Replacements in a minibinder against a DUF4806 domain-containing protein

The target was a DUF4806 domain-containing protein from Ignelater luminosus, or possibly one domain of it.

Target sequence: MKTKRLSTIGGSSVRNTTMNMLKYLLTNQVAMKFNWSGKDKKPFKKTKMCCAIIDAVKLPYGTSGPHTSYLSDKVIKESIQDWLKLAKSRYTYNLKKDT

Starting minibinder sequence: QNSDELFMAESFIEFIEEEIKARLKDKADAEESKKEAAKLLKISEDFAKAMEGAKTVEEQIAAYEDVRSEVKDFPDLAKRADLFILLLKRAGRQ

Predicted structure:
Amino acid sequence: MKTKRLSTIGGSSVRNTTMNMLKYLLTNQVAMKFNWSGKDKKPFKKTKMCCAIIDAVKLPYGTSGPHTSYLSDKVIKESIQDWLKLAKSRYTYNLKKDT
Amino acid sequence: QNSDELFMAESFIEFIEEEIKARLKDKADAEESKKEAAKLLKISEDFAKAMEGAKTVEEQIAAYEDVRSEVKDFPDLAKRADLFILLLKRAGRQ
């Protein structure tokens, strides 16, 4: 069963695919250093990793045609924003859960 | 520019450290867990040195490919390494 590993990791939606990639790529401690725009933190939108994630999420659907326009960069951006925004909360929760 | 590569390596090293902690908390076989933790620690040190010396995307990819081979028996780390390699190859094409 060695098919497209990234599409298997990505789950059933663009949001799930994006968040699963982030979960595998960034610890909460690293993620806490970023937000999307870089206001008071490091700007994730400017990183090569951000660009590569956006491209990789689009890989199963291609980069052109009607399928691409249906998969908005907005959904990917918002998923990254949401995931980064909650990094500190996830870190704090995991510390409490580990005792 | 180089800061992109640093936080990626930082995350992978921290994932190895999480695996070390998980192995040391496992009560099943303390001696085997210590051996696995020592192996992972050496892998982490070797990876950190390779990334510190890497000056090109190709050298960074090679470091991740080497660590991918070293962590083949740790499925979660292997998956993470595969993903880092994929993303670096895509970023290098742009």

Every structure and binding effect described here was predicted by computation, and none was measured.

1. With F7Y, E18K, R80E and F84H engineered into the starting binder, the target was predicted to find it a far looser partner. No reliable complex emerged, so the replacements could not be judged separately. In the parent, binder Phe7 lay among hydrophobic target residues including Leu26, Phe34 and Met49, and binder Arg80 hydrogen-bonded to the target backbone at Lys23 and Tyr24, which glutamate would be poorly equipped to do.

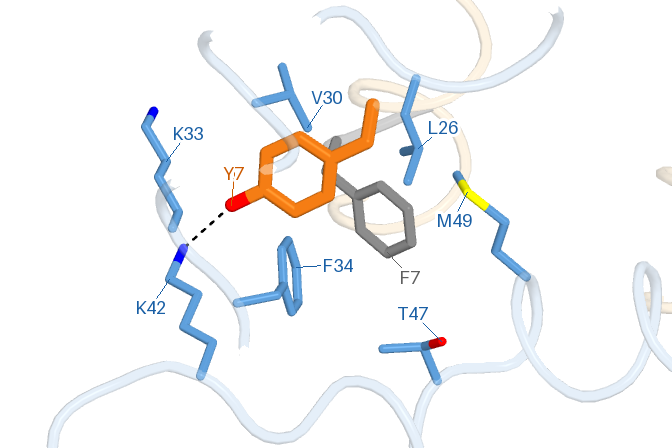
F7Y, with the old side chain gray, the new one orange and target residues, including Leu26, Phe34 and Met49, blue. These views use one predicted model apiece and draw its polar contacts as dashes; the description keeps to bonds found in a majority of the models.

2. What the S11A/E14L variant did to predicted binding, relative to the parent, was reduce it sharply. On the binder's first helix, Ser11 had hydrogen-bonded to the backbone of target Leu25 and Thr27, and Glu14 to Thr27. Alanine only grazed the surface, while leucine kept the packing without the bond. The target's Thr27 loop probably needed polar partners.

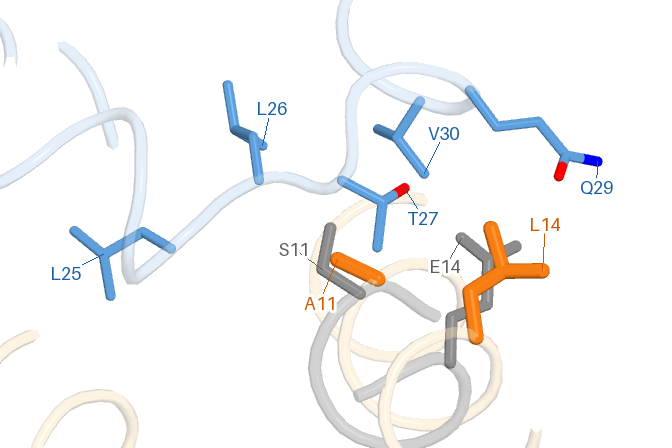
S11A and E14L with target Leu25, Thr27 and Gln29.

3. Benchmarked against the parent, the F7N/F15Y/K79R/F84K variant ranked far lower for predicted binding. The complex could not be modelled with confidence. Binder Phe7 and Phe84 had covered hydrophobic target residues, the latter Leu25, and making both polar at once may have removed too much nonpolar contact.

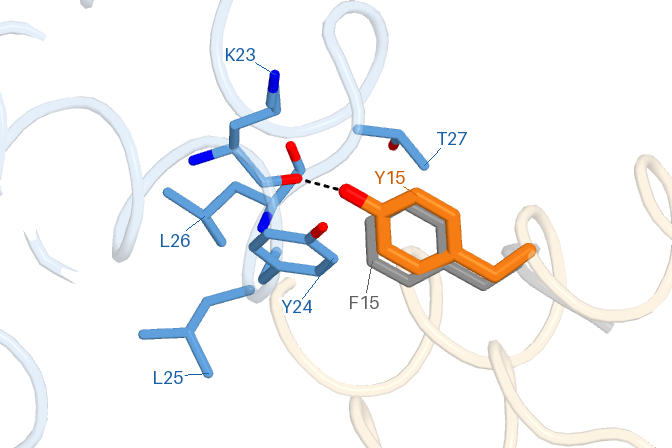
F15Y with the target stretch from Lys23 to Thr27.

4. Once F15Y, L83Y, L86A and Q94K were introduced, the target was predicted to hold the binder far more loosely. Binder Tyr15 gained backbone hydrogen bonds to target Lys23 and Leu26 but gave up phenylalanine's packing against Leu25 and Leu26. On the binder's fourth helix, Tyr83 met target Tyr24 instead of Met21 and Leu25. The new bonds apparently did not repay the lost hydrophobic contact. The other replacements made little or no contact.

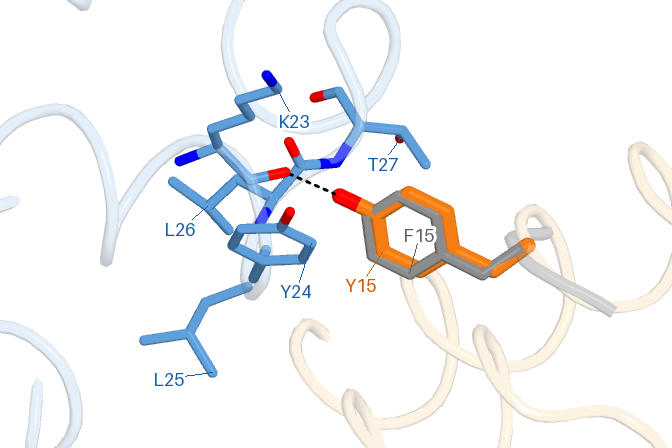
F15Y beside target Lys23, Leu25 and Leu26.

5. The effect of E14S and L87M on predicted binding was to reduce it. Binder Ser14 still bonded to target Thr27, and binder Met87 added target Met49 to leucine's contacts with Leu25 and Ala52. However, binder Ser11 lost its bond to the target's Thr27 backbone, a possible cost of shortening its neighbor on the helix.

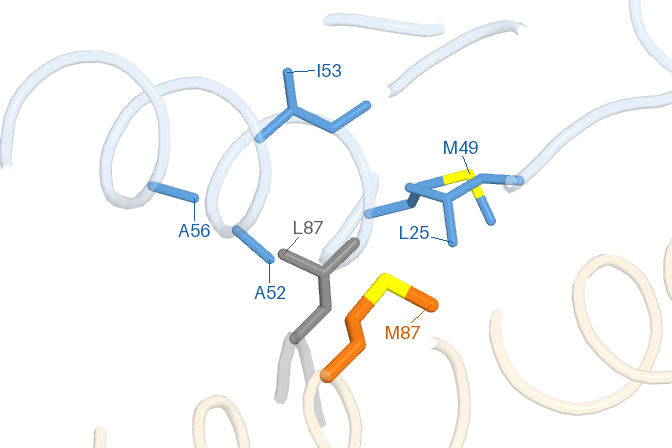
L87M with target Leu25, Met49 and Ala52.

6. Set against the parent, the F7W/F15Y variant ranked far lower for predicted binding. Binder Trp7 retained most of phenylalanine's partners but lost target Thr47, and binder Tyr15 again traded packing for backbone bonds. The modest contact changes did not clearly explain so large a fall.

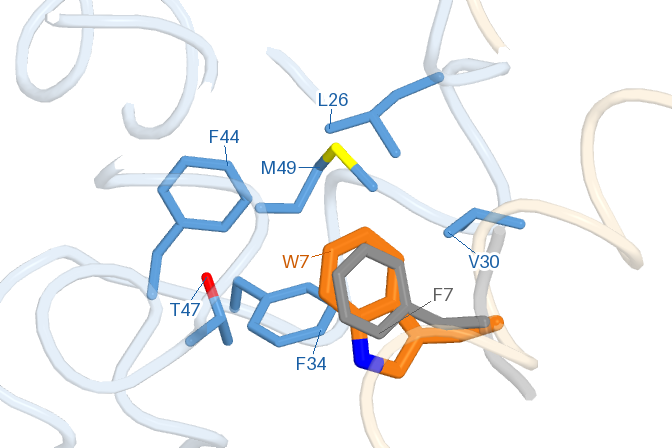
F7W among target Leu26, Phe34, Phe44, Thr47 and Met49.

7. With E5I, E14S, K25F and L83I in the binder, the target was predicted to find it a much looser partner. Binder positions 5 and 25 hardly engaged the target. Binder Ile83 touched target Tyr24 and Leu25 but not Met21, suggesting that side-chain shape mattered as well as hydrophobicity. As in round 5, E14S came with the loss of binder Ser11's bond to the target's Thr27 backbone.

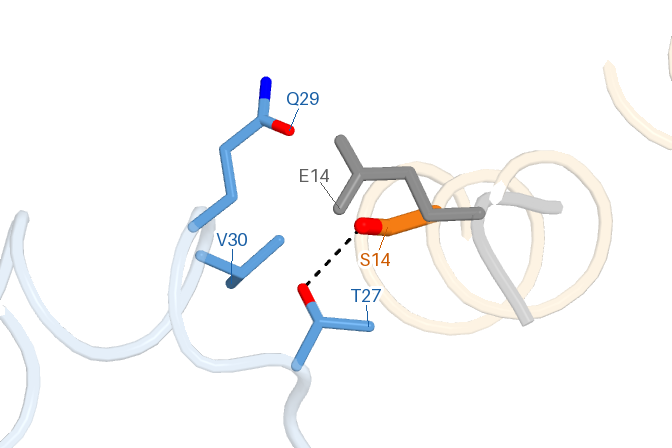
E14S near target Thr27, Gln29 and Val30.

8. What R80L and R90Q did to predicted binding was cut it severely. No dependable binding arrangement was found. Binder Arg90 had rested against target Asp55, and glutamine removed its complementary charge. Leucine at binder position 80 had no side-chain donor for arginine's bonds to the target backbone. Either loss could have contributed.

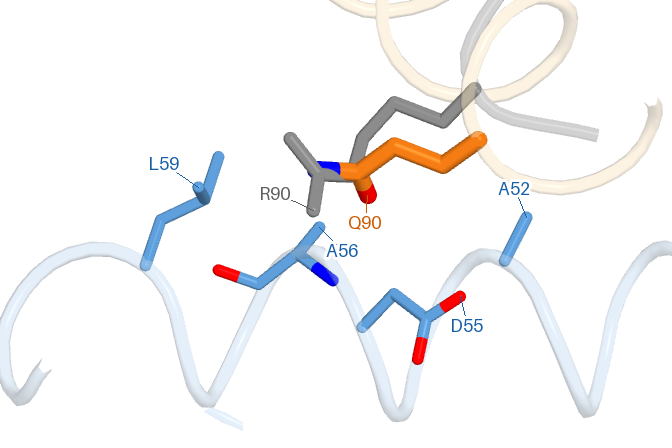
R90Q with target Ala52, Asp55, Ala56 and Leu59.

9. Compared with the parent, the D4A/F15Y variant ranked lower for predicted binding. Binder Ala4 still touched target Thr47 but lost aspartate's packing and backbone bond with Lys48. Binder Tyr15 again bonded to the target backbone at the expense of packing, and binder Phe7 moved from target Leu26, Thr47 and Met49 toward Lys33 and Lys42. That may have left the hydrophobic patch underfilled.

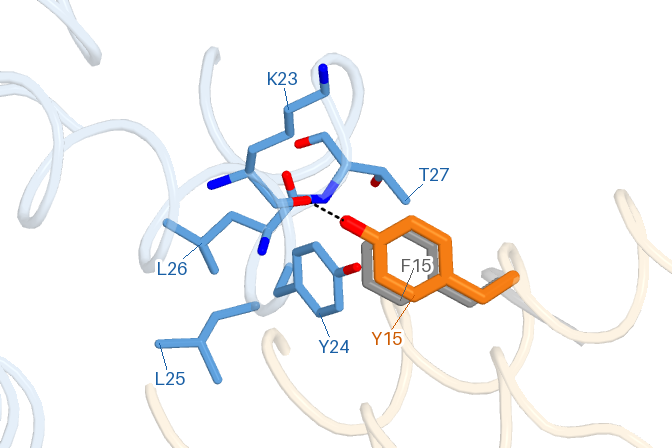
F15Y alongside target Lys23, Tyr24, Leu26 and Thr27.

10. With F7Y and M8F engineered into the binder, the target was predicted to find it a tighter partner. Binder Met8 had touched only target Met49, whereas Phe8 covered Leu26, Phe34, Phe44, Thr47 and Met49, largely taking over binder Phe7's site. Binder Tyr7 lay against target Lys33, Phe34 and Lys42, a more polar rim suited to a hydroxyl-bearing ring. The gain plausibly came from this division of labor, although neither replacement was tested alone. This variant became the parent.

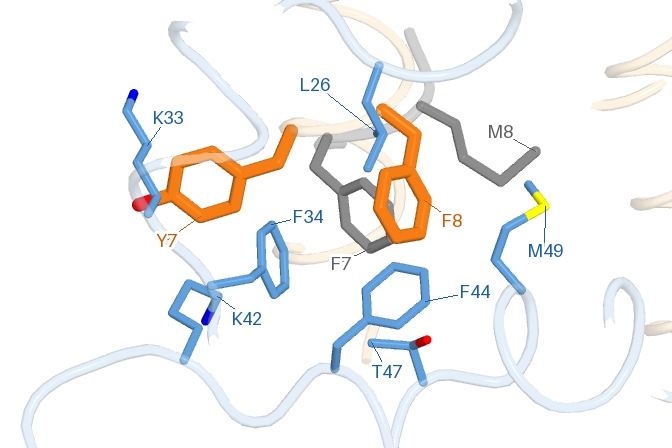
F7Y and M8F with target Leu26, Lys33, Phe34, Lys42, Phe44 and Met49.

11. What the Q1L/S3N/Y7R/F8M variant did to predicted binding, relative to the new parent, was reduce it. Binder Arg7 brought positive charge close to target Lys33 and Lys42, and binder Met8 did not reach target Phe34 or Thr47. Repulsion and thinner packing were both likely costs. The new residues at binder positions 1 and 3 made no lasting contact.

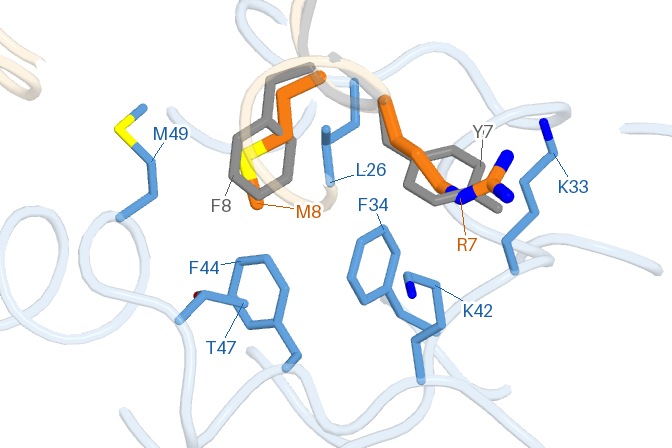
Y7R and F8M with target Lys33, Phe34, Lys42 and Thr47.

12. Benchmarked against the parent, the Q1Y/F15D/E18L/L83A variant ranked far lower for predicted binding. Binder Asp15 only brushed target Thr27, and binder Ala83 touched Tyr24 instead of Met21 and Leu25. Binder Arg80 also lost its bond to the target's Lys23 backbone. Damage around this stretch seemed the likeliest cause, since binder positions 1 and 18 contributed little before or after.

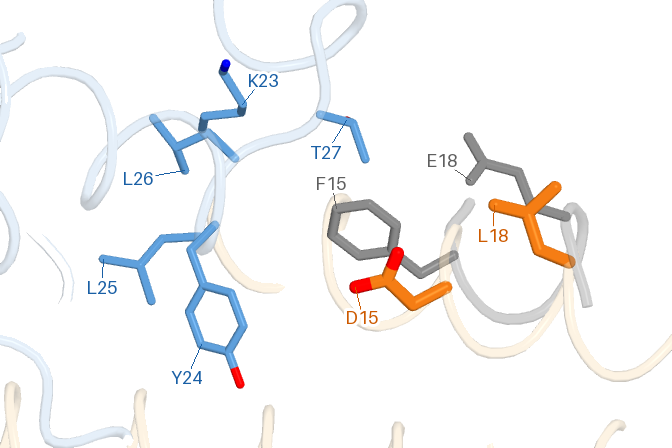
F15D and E18L with the target segment from Lys23 to Thr27.

13. Given L83F and L87V, the binder was predicted to be a looser partner for the target. Binder Phe83 left target Met21 and Leu25 for Tyr24, while binder Val87 kept Leu25, Met49 and Ala52 but lost Ile53. The ring at 83 probably fitted less well than leucine, though the replacements were not separated.

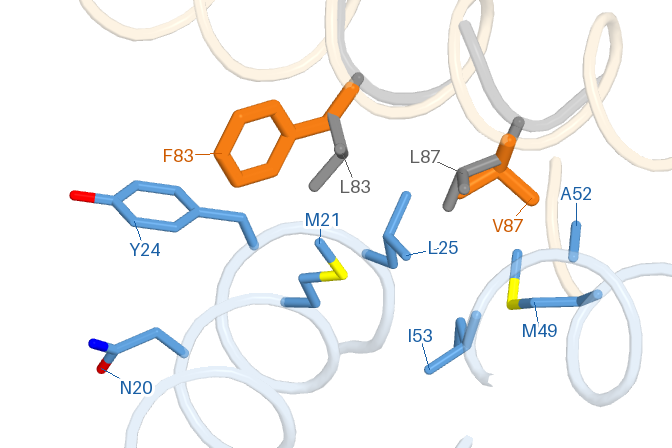
L83F and L87V with target Met21, Tyr24, Leu25, Met49 and Ile53.

14. The effect of E18I, L83F, L87F and R90K on predicted binding was to lower it. Binder Phe83 again missed target Met21. Binder Phe87 reached Met21 and Ala56 of the target but relinquished Met49, so the added bulk apparently redistributed the packing without improving it. Binder positions 18 and 90 remained marginal.

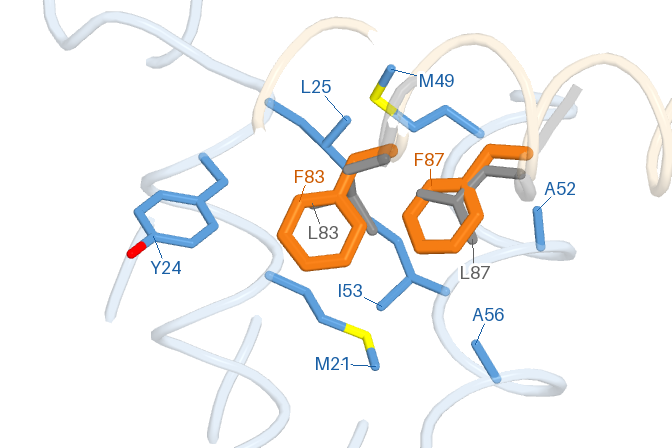
L83F and L87F with target Met21, Leu25, Met49 and Ala56.

15. Set against the parent, the F15Q/L41K/Y64F/F84N variant ranked about equally for predicted binding. Binder Gln15 exchanged phenylalanine's packing for a bond to the target's Tyr24 backbone, and binder Asn84 kept target Leu25 but lost Met49. Binder positions 41 and 64 lay outside the interface. A new bond from binder Tyr7 to target Lys42 may have offset some losses. Phenylalanine thus seemed dispensable at 15 and 84 in this setting, but the parent was retained.

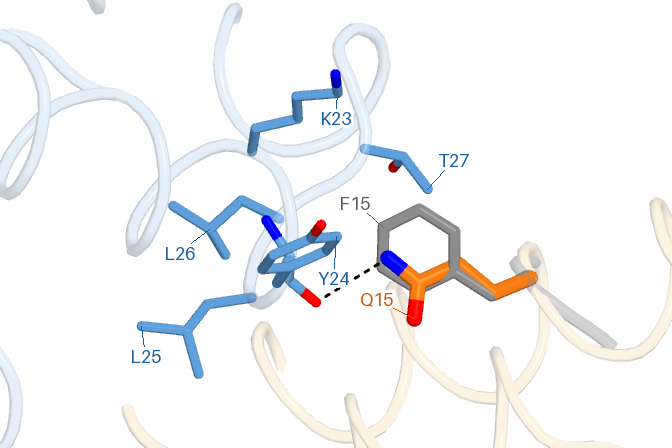
F15Q with target Tyr24, Leu25, Leu26 and Thr27.

16. With R80D and Q94S engineered into the binder, the target was predicted to find it a far looser partner. No credible complex was obtained. In the parent, binder Arg80 bonded to the target's Lys23 backbone and binder Gln94 to target Asp55. As in rounds 1 and 8, removing Arg80 coincided with an unreliable complex, which suggested an anchoring role, although it was never replaced alone.

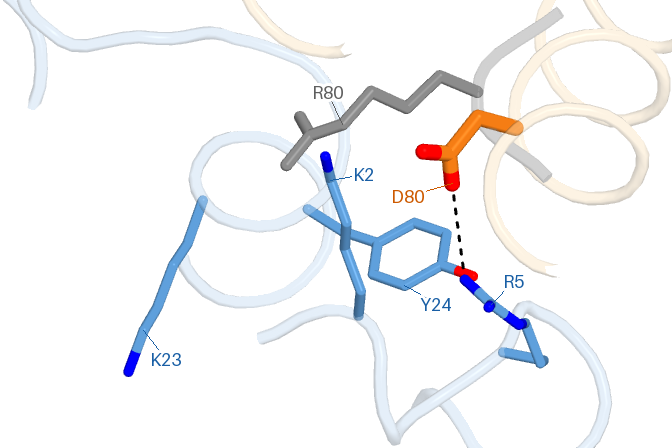
R80D with target Lys2, Arg5, Lys23 and Tyr24.

17. What the E14Q/F84N/L87V/Q94Y variant did to predicted binding, relative to the parent, was improve it. Binder Gln14 preserved the bond to target Thr27, Asn84 stayed against target Leu25, and Val87 this time kept all of leucine's partners, including target Ile53. Near the binder's C terminus, Tyr94 maintained the bond to target Asp55 while laying its ring against Lys48 and Cys51. That added packing was a plausible source of the gain, but no replacement could be credited alone. This variant became the parent.

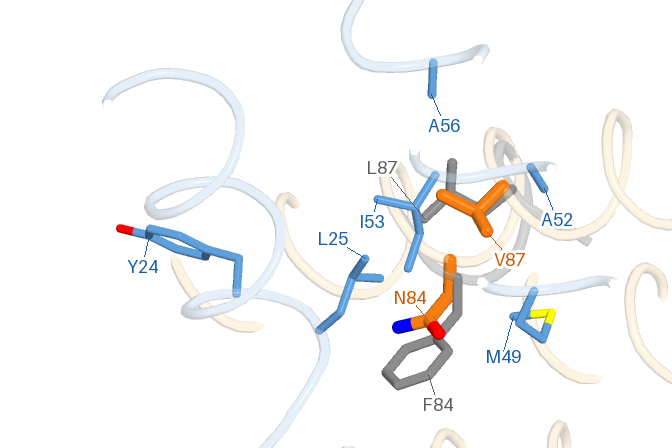
F84N and L87V with target Leu25, Met49, Ala52 and Ile53.

18. Benchmarked against the new parent, the Y7W/K79F/L83Q/N84Y variant ranked far lower for predicted binding. Binder Trp7 kept tyrosine's packing but lost the bond to target Lys42. The binder shifted on the target, with its Phe79 and Gln83 reaching the target's N-terminal residues and its Tyr84 bonding to the target's Leu25 backbone. These gains apparently did not make up for losses that included binder Leu83's contact with target Met21 and binder Phe8's with Leu25 and Ile53.

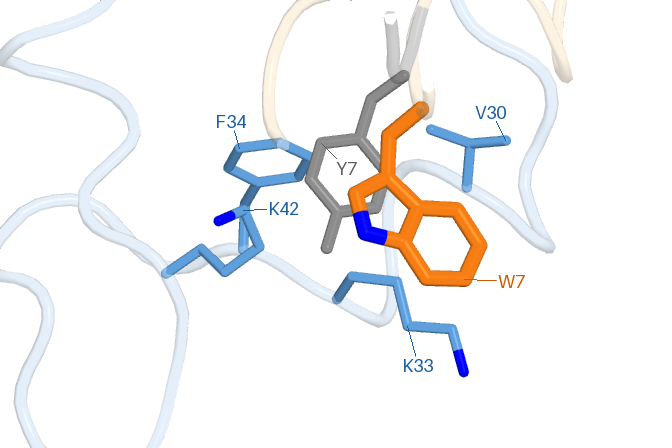
Y7W with target Val30, Lys33, Phe34 and Lys42.

The best design was that of round 17, carrying F7Y, M8F, E14Q, F84N, L87V and Q94Y. Its interface was modelled with confidence, and its predicted binding ranked far above that of the starting binder.

Final sequence: QNSDELYFAESFIQFIEEEIKARLKDKADAEESKKEAAKLLKISEDFAKAMEGAKTVEEQIAAYEDVRSEVKDFPDLAKRADLNILVLKRAGRY

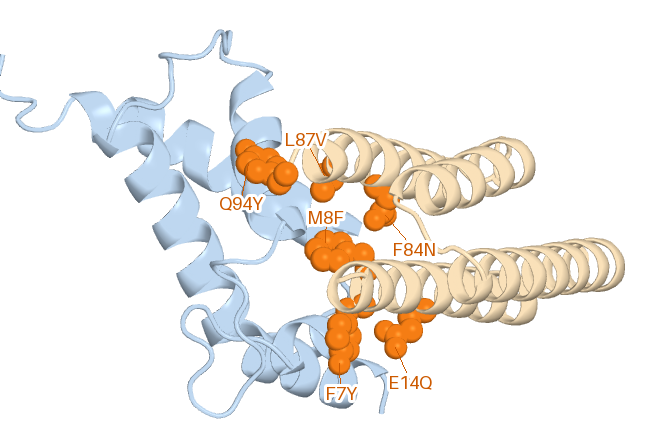
The final complex, with the target pale blue, the binder pale orange and side chains that differ from the start as orange spheres.

The predictions favored a binder whose first and fourth helices covered the target's hydrophobic surface around Leu25, Leu26, Phe44 and Met49. Phenylalanine at binder position 8 filled that patch, leucine at 83 reached target Met21, and valine or leucine at 87 met target Ala52 and Ile53. At the edges, they favored tyrosines that could both pack and hydrogen-bond, at binder position 7 toward target Lys42 and at 94 toward target Asp55. The polar contacts to keep were binder Ser11 and Gln14 or Glu14 with target Thr27, binder Glu10 with target Lys33, and binder Arg80 with the target backbone at Lys23 and Tyr24. Binder position 15 accepted phenylalanine or glutamine, and 84 phenylalanine or asparagine.

The predictions disfavored variants with arginine or tryptophan at binder position 7, serine or leucine at 14, tyrosine or aspartate at 15, or any tested replacement of Ser11, Arg80 or Leu83. Because every round combined replacements, these preferences remained inferences from groups of changes.